Side-chain changes in a minibinder designed against MyrA

The target is the mycinamicin-resistance protein MyrA from Gordonia; the sequence used may cover one domain of it.

Target sequence: MVAARLRVHDAGVLSPVVEATATAVADLCPAGLCPADEQSPLIVDLGGGPGVYLRACLRRAPNARGVVIDLSKACARAAARGEPTTASVVADVWRQIPMRSGSAAVALSVFAPRNIAETARVLRAGGHLVIVAPRPDHLTELVGPLGMLTVGPDKDDRIEAALSPAFDIVDRWVVQEKCTVTAPTIADLVAMGPSAFHHNRAHIDEVADAVAGAHGGSLQITVAVTVTVCRIRGDRPHPSGPDFSV

Starting sequence of the 64-residue binder: MKYEEALEALKKYNPEIHSVLDASGYISVFIYLPEYDAFIGIDADGDVVDVYTENEEIKKIFEK

Predicted structure:
Amino acid sequence: MVAARLRVHDAGVLSPVVEATATAVADLCPAGLCPADEQSPLIVDLGGGPGVYLRACLRRAPNARGVVIDLSKACARAAARGEPTTASVVADVWRQIPMRSGSAAVALSVFAPRNIAETARVLRAGGHLVIVAPRPDHLTELVGPLGMLTVGPDKDDRIEAALSPAFDIVDRWVVQEKCTVTAPTIADLVAMGPSAFHHNRAHIDEVADAVAGAHGGSLQITVAVTVTVCRIRGDRPHPSGPDFSV
Amino acid sequence: MKYEEALEALKKYNPEIHSVLDASGYISVFIYLPEYDAFIGIDADGDVVDVYTENEEIKKIFEK
Repeated sequence: MVAARLRVHDAGVLSPVVEATATAVADLCPAGLCPADEQSPLIVDLGGGPGVYLRACLRRAPNARGVVIDLSKACARAAARGEPTTASVVADVWRQIPMRSGSAAVALSVFAPRNIAETARVLRAGGHLVIVAPRPDHLTELVGPLGMLTVGPDKDDRIEAALSPAFDIVDRWVVQEKCTVTAPTIADLVAMGPSAFHHNRAHIDEVADAVAGAHGGSLQITVAVTVTVCRIRGDRPHPSGPDFSV
Repeated sequence: MKYEEALEALKKYNPEIHSVLDASGYISVFIYLPEYDAFIGIDADGDVVDVYTENEEIKKIFEK
């Protein structure tokens, strides 16, 4: 599964998502909200897998350092390999983020768990959260033929409601691109997900060959995500008044 | 059902927790029960959104 994800990235399928994530983070530093010049800001990639998104961010922020937090030991090893400014930690983001309060300048959640309370805790004052979530039409051309799942149409509203107690949304936009893929890449896209536990690789390859063959050897697919840039609130977001609890 | 509730309900079934490598982004984490060939998909908000199994005992845990 890790190898299939890395091949999908190498094929450029998710390059618009990677570029959008890196651009969102780079735009924070010139605004002075991420003082990257002398303070070595920390970027945490929550559920970051092999660290592809974090690496793209760090290439554009040379004074920054990074940490990937993911459940997978294989992903953690891949994230740490060849990137000296990146640490990796095996942890379940839903239980507790193993980071000090206020230690991160930017948090990333790219196709990953959104533990809003813990993310708010680990972000410093003036810190930002960048969320990248799929749209309902993301990979829609693969849904029927390969039995892939899709998100519901209310995903953006659910994300906004979950953020409201701790974050202000400061920017949001859609990234939507078409990508041409061949049978090996279609097979890797399926093999990245839970289908790899239900089907042997030969079956996945046969279905991918059939899908590509039906379209003249390649298939155009839709890559569609919403990028949401959030700033941690400076005050306590409490509709019932001042919070005196400790 | 939330992720923590699902883990508590499944703890006697030897659950394995996996990060999802899925490019679709629909499931962020899944719980795998290897002895039961069962998969429970958790979305990014911590909700159970998929239960894949032929095992009736596991199915009943997630029935309303």

The site on the target includes a nonpolar patch around Leu71 and Trp94, the Phe111–Arg114 and Met148–Val151 loops, the basic pair Lys155 and Arg158, and the stretch from Met192 to His198. All structures and binding effects described here are computational predictions, with no experimental measurement behind them. Each mutant changes one binder residue and is compared with the template, the best design up to that point.

Phe30→Leu, in the binder's second strand, is predicted to preserve binding. Both side chains pack against target Phe197, and binder Ser19 and Val20 pick up contacts with target Arg5 and Gly193, respectively. An aromatic ring appears unnecessary here, but the starting design remains the template.

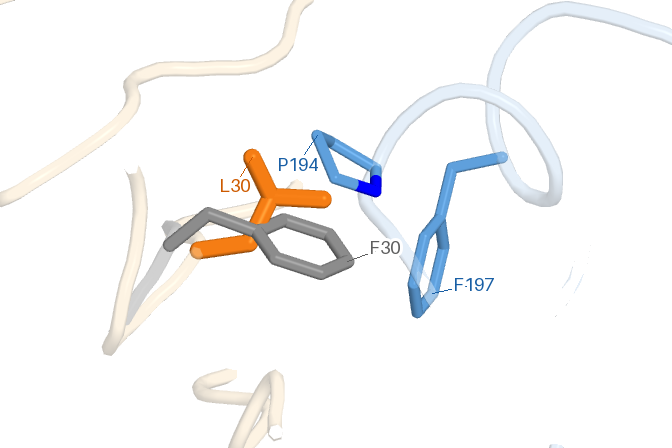
Phe30→Leu beside target Pro194 and Phe197, with the old side chain in gray, the new one in orange and target residues in blue. Only one of the repeated predictions is pictured each time, with dashes for its possible hydrogen bonds; the description keeps to bonds found in a majority of the models.

After His18→Tyr, in the first strand, the modelled interface is plausibly as stable as before. Either ring rests on target Phe197. Binder Val29 and Ile42 reach target Trp94 while binder Asp22 leaves target Pro194, with no evident net benefit. His18 is kept.

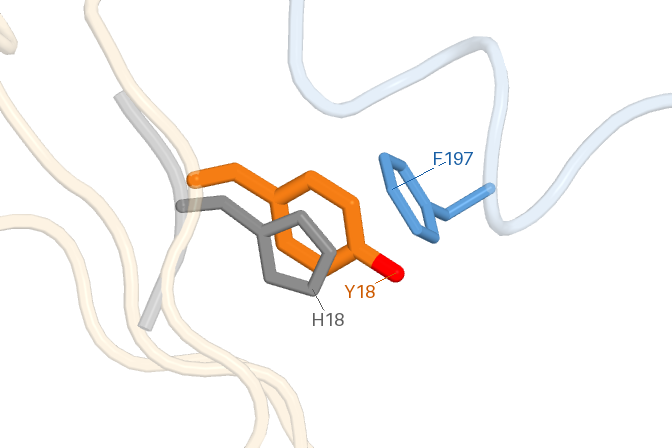
His18→Tyr beside target Phe197.

With Phe39→Ser, in the third strand, predicted binding improves. The phenylalanine lies against target Phe197 and His198, whereas the serine hydrogen-bonds to His198. Binder Tyr32 now packs against that histidine and binder Asp37 hydrogen-bonds to it, suggesting that removing the ring admits better-suited partners. This mutant becomes the template.

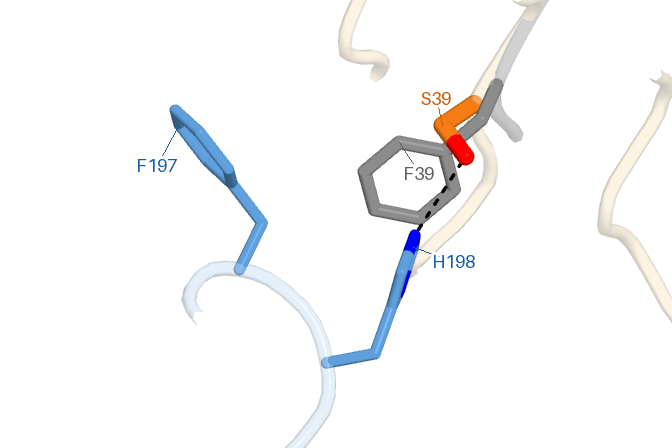
Phe39→Ser beside target Phe197 and His198.

Asp50→Leu, in the fourth strand, probably lowers the computed affinity. Both residues touch target Leu149, so the contacts do not explain the loss, and pairing leucine with leucine brings no reward. Asp50 stays.

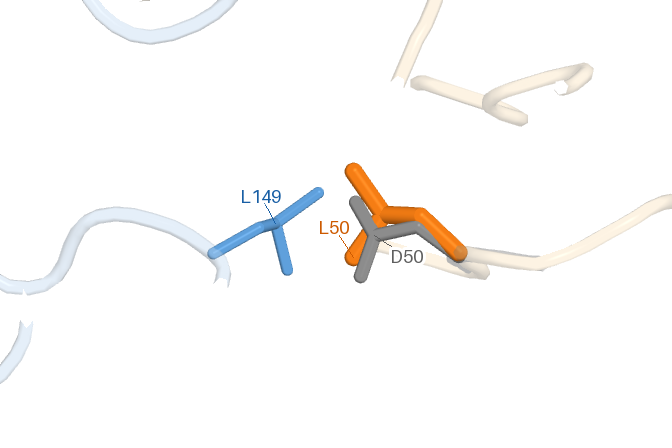
Asp50→Leu beside target Leu149.

The predicted consequence of Ala44→Val, in the loop after the third strand, is weaker binding. Valine keeps alanine's packing and backbone hydrogen bond with target Arg114 and also reaches target Ala112. However, binder Ser28 loses Ala112, binder Asp45 loses its salt bridge to target Arg158, and binder Ser24 loses its hydrogen bond to the target Leu149 backbone. The branched side chain may crowd its neighbours, and it is not adopted.

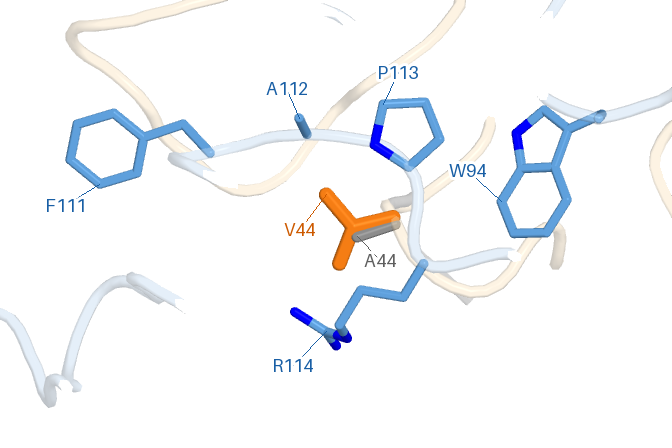
Ala44→Val beside target Ala112 and Arg114.

Asp50→Ser leaves the modelled interface plausibly about as stable. Serine maintains the contact with target Leu149, although the binder Ala23 backbone no longer hydrogen-bonds to target His138. The charge seems dispensable, and together with the leucine result this suggests a preference for small polar residues. The template is unchanged.

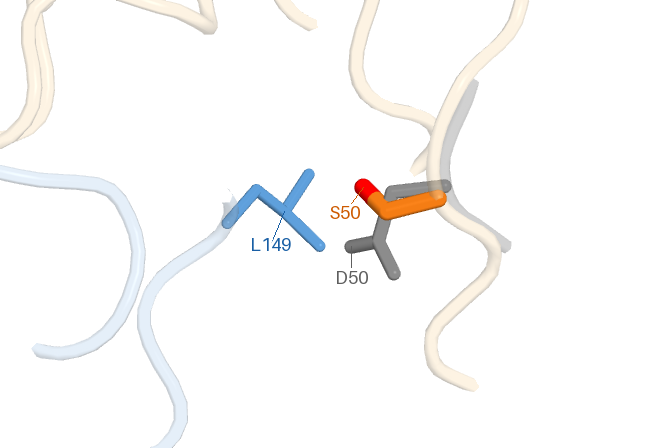
Asp50→Ser beside target Leu149.

Predicted binding holds steady with Leu21→Phe, in the loop between the first two strands. Leucine contacts target Arg5, Phe111 and Met192; the ring keeps Arg5 but exchanges the other two for target Gly47 and Asp70. The two arrangements appear comparable, and Leu21 is retained.

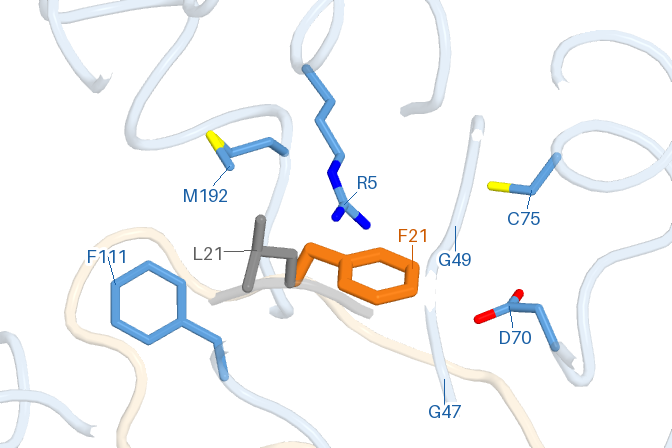
Leu21→Phe near target Arg5, Gly47, Asp70, Phe111 and Met192.

Tyr26→Leu, in the same loop, probably makes no real difference to computed affinity. Tyrosine spans target Leu149, Thr150 and Val151, while leucine reaches only Leu149, and the Ser24 hydrogen bond from the binder is lost. New contacts from binder Ser28 to the target Phe111 backbone and from binder Val29 to target Trp94 may compensate. Tyr26 stays.

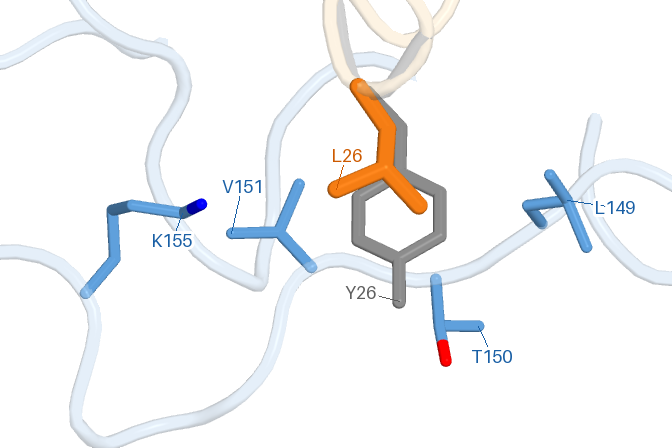
Tyr26→Leu beside target Leu149, Thr150 and Val151.

Tyr32→Leu, in the second strand, is predicted to weaken binding. Tyrosine hydrogen-bonds to the backbone of target Phe197 and packs against both that residue and His198. Leucine keeps only the Phe197 packing, and the losses elsewhere include the bond from binder Asp37 to target His198. The ring and hydroxyl probably help organize this cluster, so the template keeps its tyrosine.

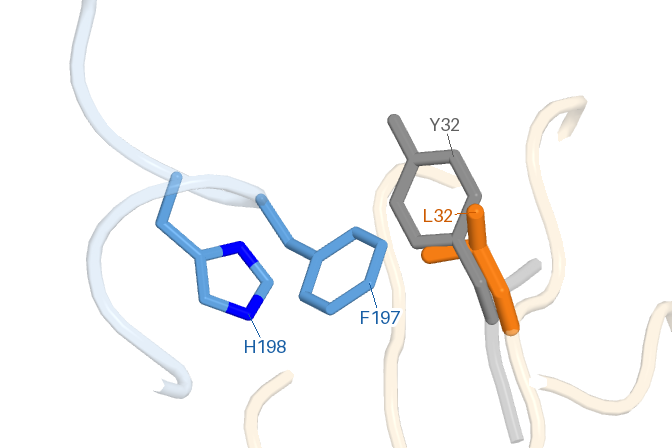
Tyr32→Leu beside target Phe197 and His198.

The interface after Ala44→Gly is plausibly as stable as the template's in the model. Glycine gives up the packing against target Arg114 but keeps the backbone hydrogen bond, which implies that the methyl group contributes little. Ala44 remains in place.

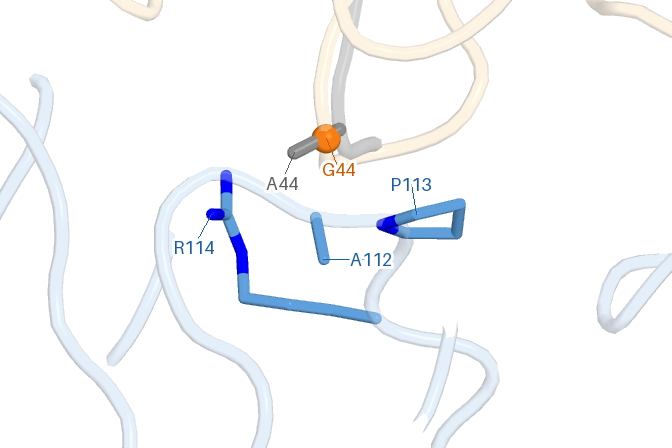
Ala44→Gly beside target Ala112, Pro113 and Arg114.

With Ala38→Leu, in the third strand, predicted binding deteriorates. Both residues only graze target His198, and the contacts offer no explanation for the decline. The mutation is dropped.

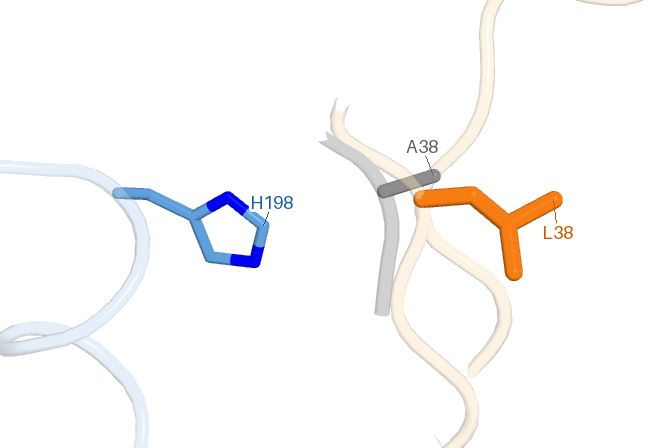
Ala38→Leu near target His198.

Ser39→Pro probably costs affinity, according to the prediction. Proline trades the hydrogen bond to target His198 for packing against Phe197 and His198, much like the original phenylalanine. Binder His18, Ala23 and Ser24 also lose contacts. The missing hydroxyl is a likely cause, and proline, which lacks a backbone NH, may also disturb the strand. Ser39 is kept.

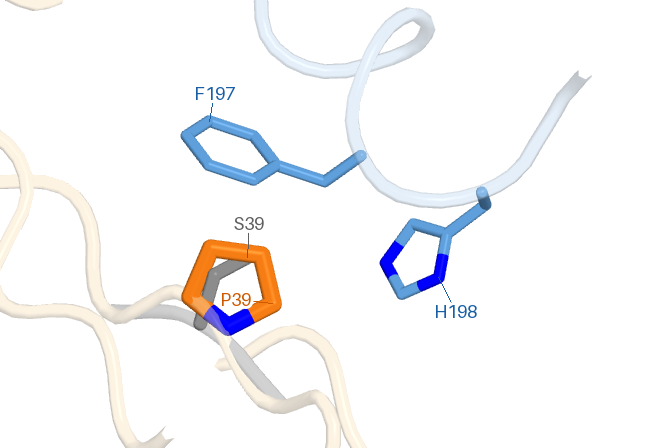
Ser39→Pro beside target Phe197 and His198.

The expected result of Ser28→Ala, in the second strand, is preserved binding. Both residues sit against target Ala112 and Pro113, so the hydroxyl seems unnecessary. Gains elsewhere, including a salt bridge from binder Glu4 to target Arg95, accompany losses at binder Ala23 and Ser24. The template does not change.

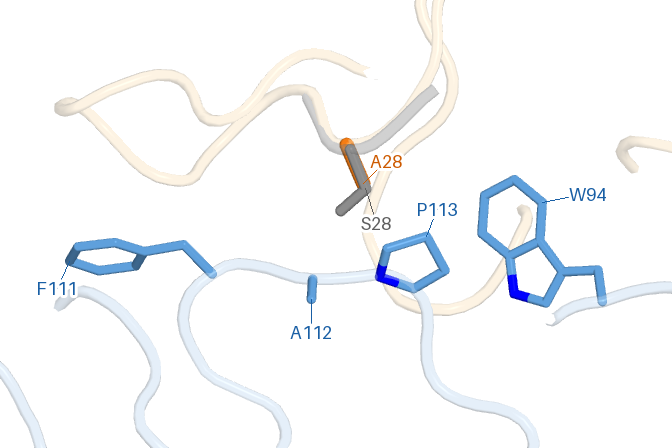
Ser28→Ala beside target Ala112 and Pro113.

After Ala44→Tyr, the modelled interface is plausibly less stable. Tyrosine keeps the backbone bond to target Arg114, extends its packing across target Phe111 to Arg114 and hydrogen-bonds to the Phe111 backbone. As in the valine mutant, though, binder Ser28 loses target Ala112. Bulk here seems to cause crowding that the added contacts cannot repay, and Ala44 stays.

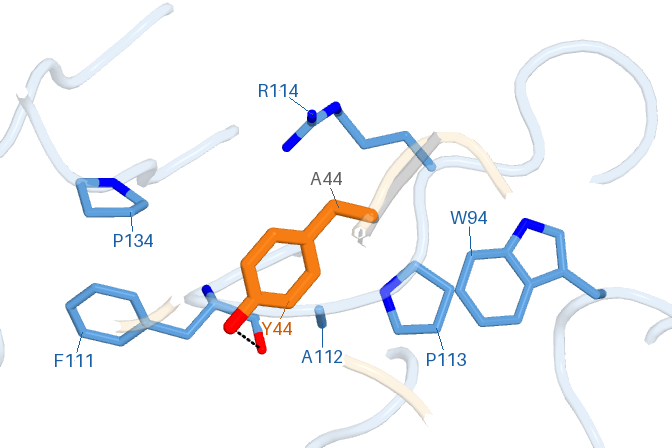
Ala44→Tyr beside target Phe111, Ala112, Pro113 and Arg114.

Binding is predicted to improve with Ser28→Val. Valine keeps target Ala112 and Pro113 and reaches Trp94, which binder Val29 and Ile42 now also touch. The binder Glu4 salt bridge to target Arg95 forms, while binder Ile27 leaves target Leu149. Because the salt bridge and the Val29 contact also appear with alanine, the gain more likely reflects fuller nonpolar packing by a residue well suited to strands. This mutant becomes the template.

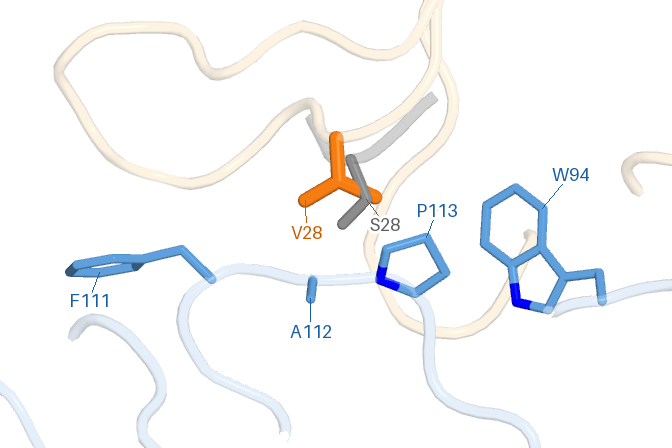
Ser28→Val beside target Trp94, Ala112 and Pro113.

Phe30→Leu, now made alongside Ser39 and Val28, probably raises the computed affinity. Both side chains contact target Pro194 and Phe197, so the differences lie elsewhere. Binder Val20 gains packing on target Gly193 and Phe197, and binder Leu21 gains a backbone hydrogen bond with target Met192, although binder Val28 loses target Trp94 and binder Ala23 loses target Leu189. The smaller residue may let the neighbouring loop settle closer. Its earlier neutrality suggests that the benefit depends on context, and the mutant is taken as the template.

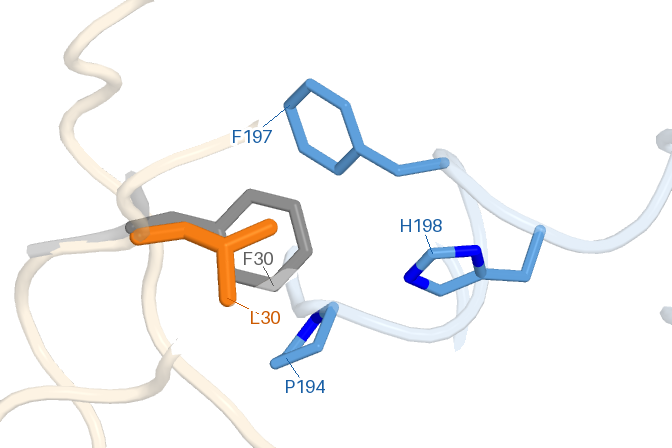
Phe30→Leu beside target Pro194, Phe197 and His198.

The predicted effect of Val20→Tyr, in that loop, is weakened binding. Valine packs against target Gly193, Pro194 and Phe197, whereas tyrosine lies against target Arg5, Gly49, Pro50 and Tyr53, with a backbone hydrogen bond to Arg5. Binder Leu21 loses its packing and backbone bond with target Met192, and binder Asp22 loses target Pro194. Despite gains at binder Ala23 and Val28, the ring appears too large for the original niche. Val20 is retained.

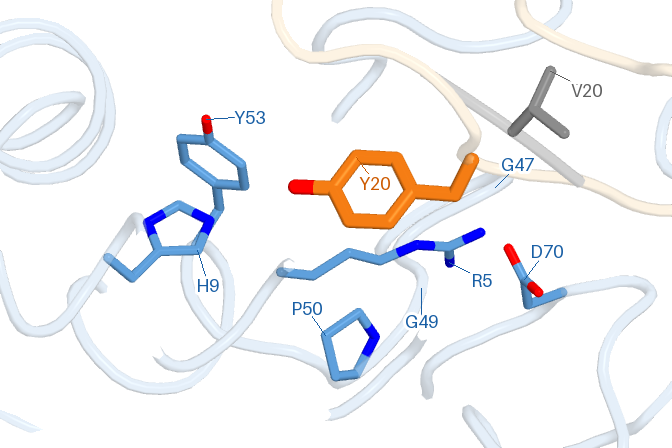
Val20→Tyr near target Arg5, Gly49, Pro50 and Tyr53.

With Tyr52→Ile, in the fourth strand, predicted binding is essentially unchanged. Isoleucine keeps the contact with target His198 and adds Pro194, which binder Asp22 gives up. The exchange appears even, and Tyr52 stays.

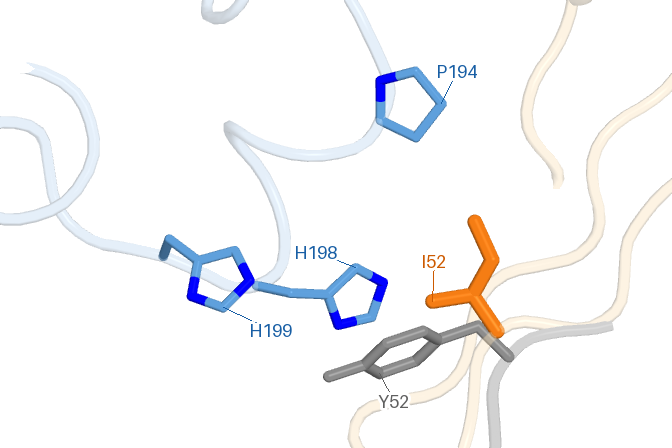
Tyr52→Ile beside target Pro194 and His198.

The best design overall carries Phe39→Ser, Ser28→Val and Phe30→Leu. It is predicted to bind far better than the starting design, and its interface is modelled with confidence.

Final sequence: MKYEEALEALKKYNPEIHSVLDASGYIVVLIYLPEYDASIGIDADGDVVDVYTENEEIKKIFEK

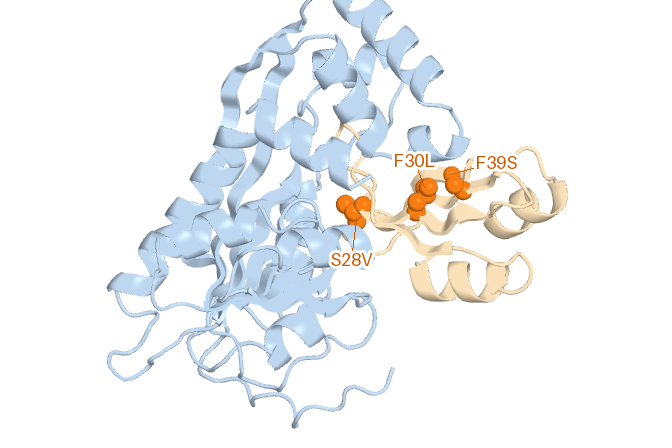
The final complex, with the target in pale blue, the binder in pale orange and the side chains that differ from the start as orange spheres.

Around target Phe197 and His198, the predictions favor a small hydrogen-bonding residue at binder position 39, supported by Tyr32 and Asp37. They favor compact nonpolar side chains nearby: Val20 and, in the final context, Leu30 against target Pro194 and Phe197, and Val28 against target Ala112 and Pro113. Position 44 does best with alanine or glycine, its backbone bonding to target Arg114, and position 50 with aspartate or serine. Positions 18, 21, 26 and 52 tolerate the alternatives tried.

The modelled interface also rests on groups not tested by mutation. Binder Asp43, Asp45 and Asp47 pair with the basic patch of target Arg114, Lys155 and Arg158, and binder Tyr3, Val29 and Ile42 pack around target Trp94. The predictions argue against bulk at binder positions 20 and 44, leucine at 32, 38 or 50, and phenylalanine or proline at 39. They favor side chains that fit while leaving their neighbours' hydrogen bonds and packing intact.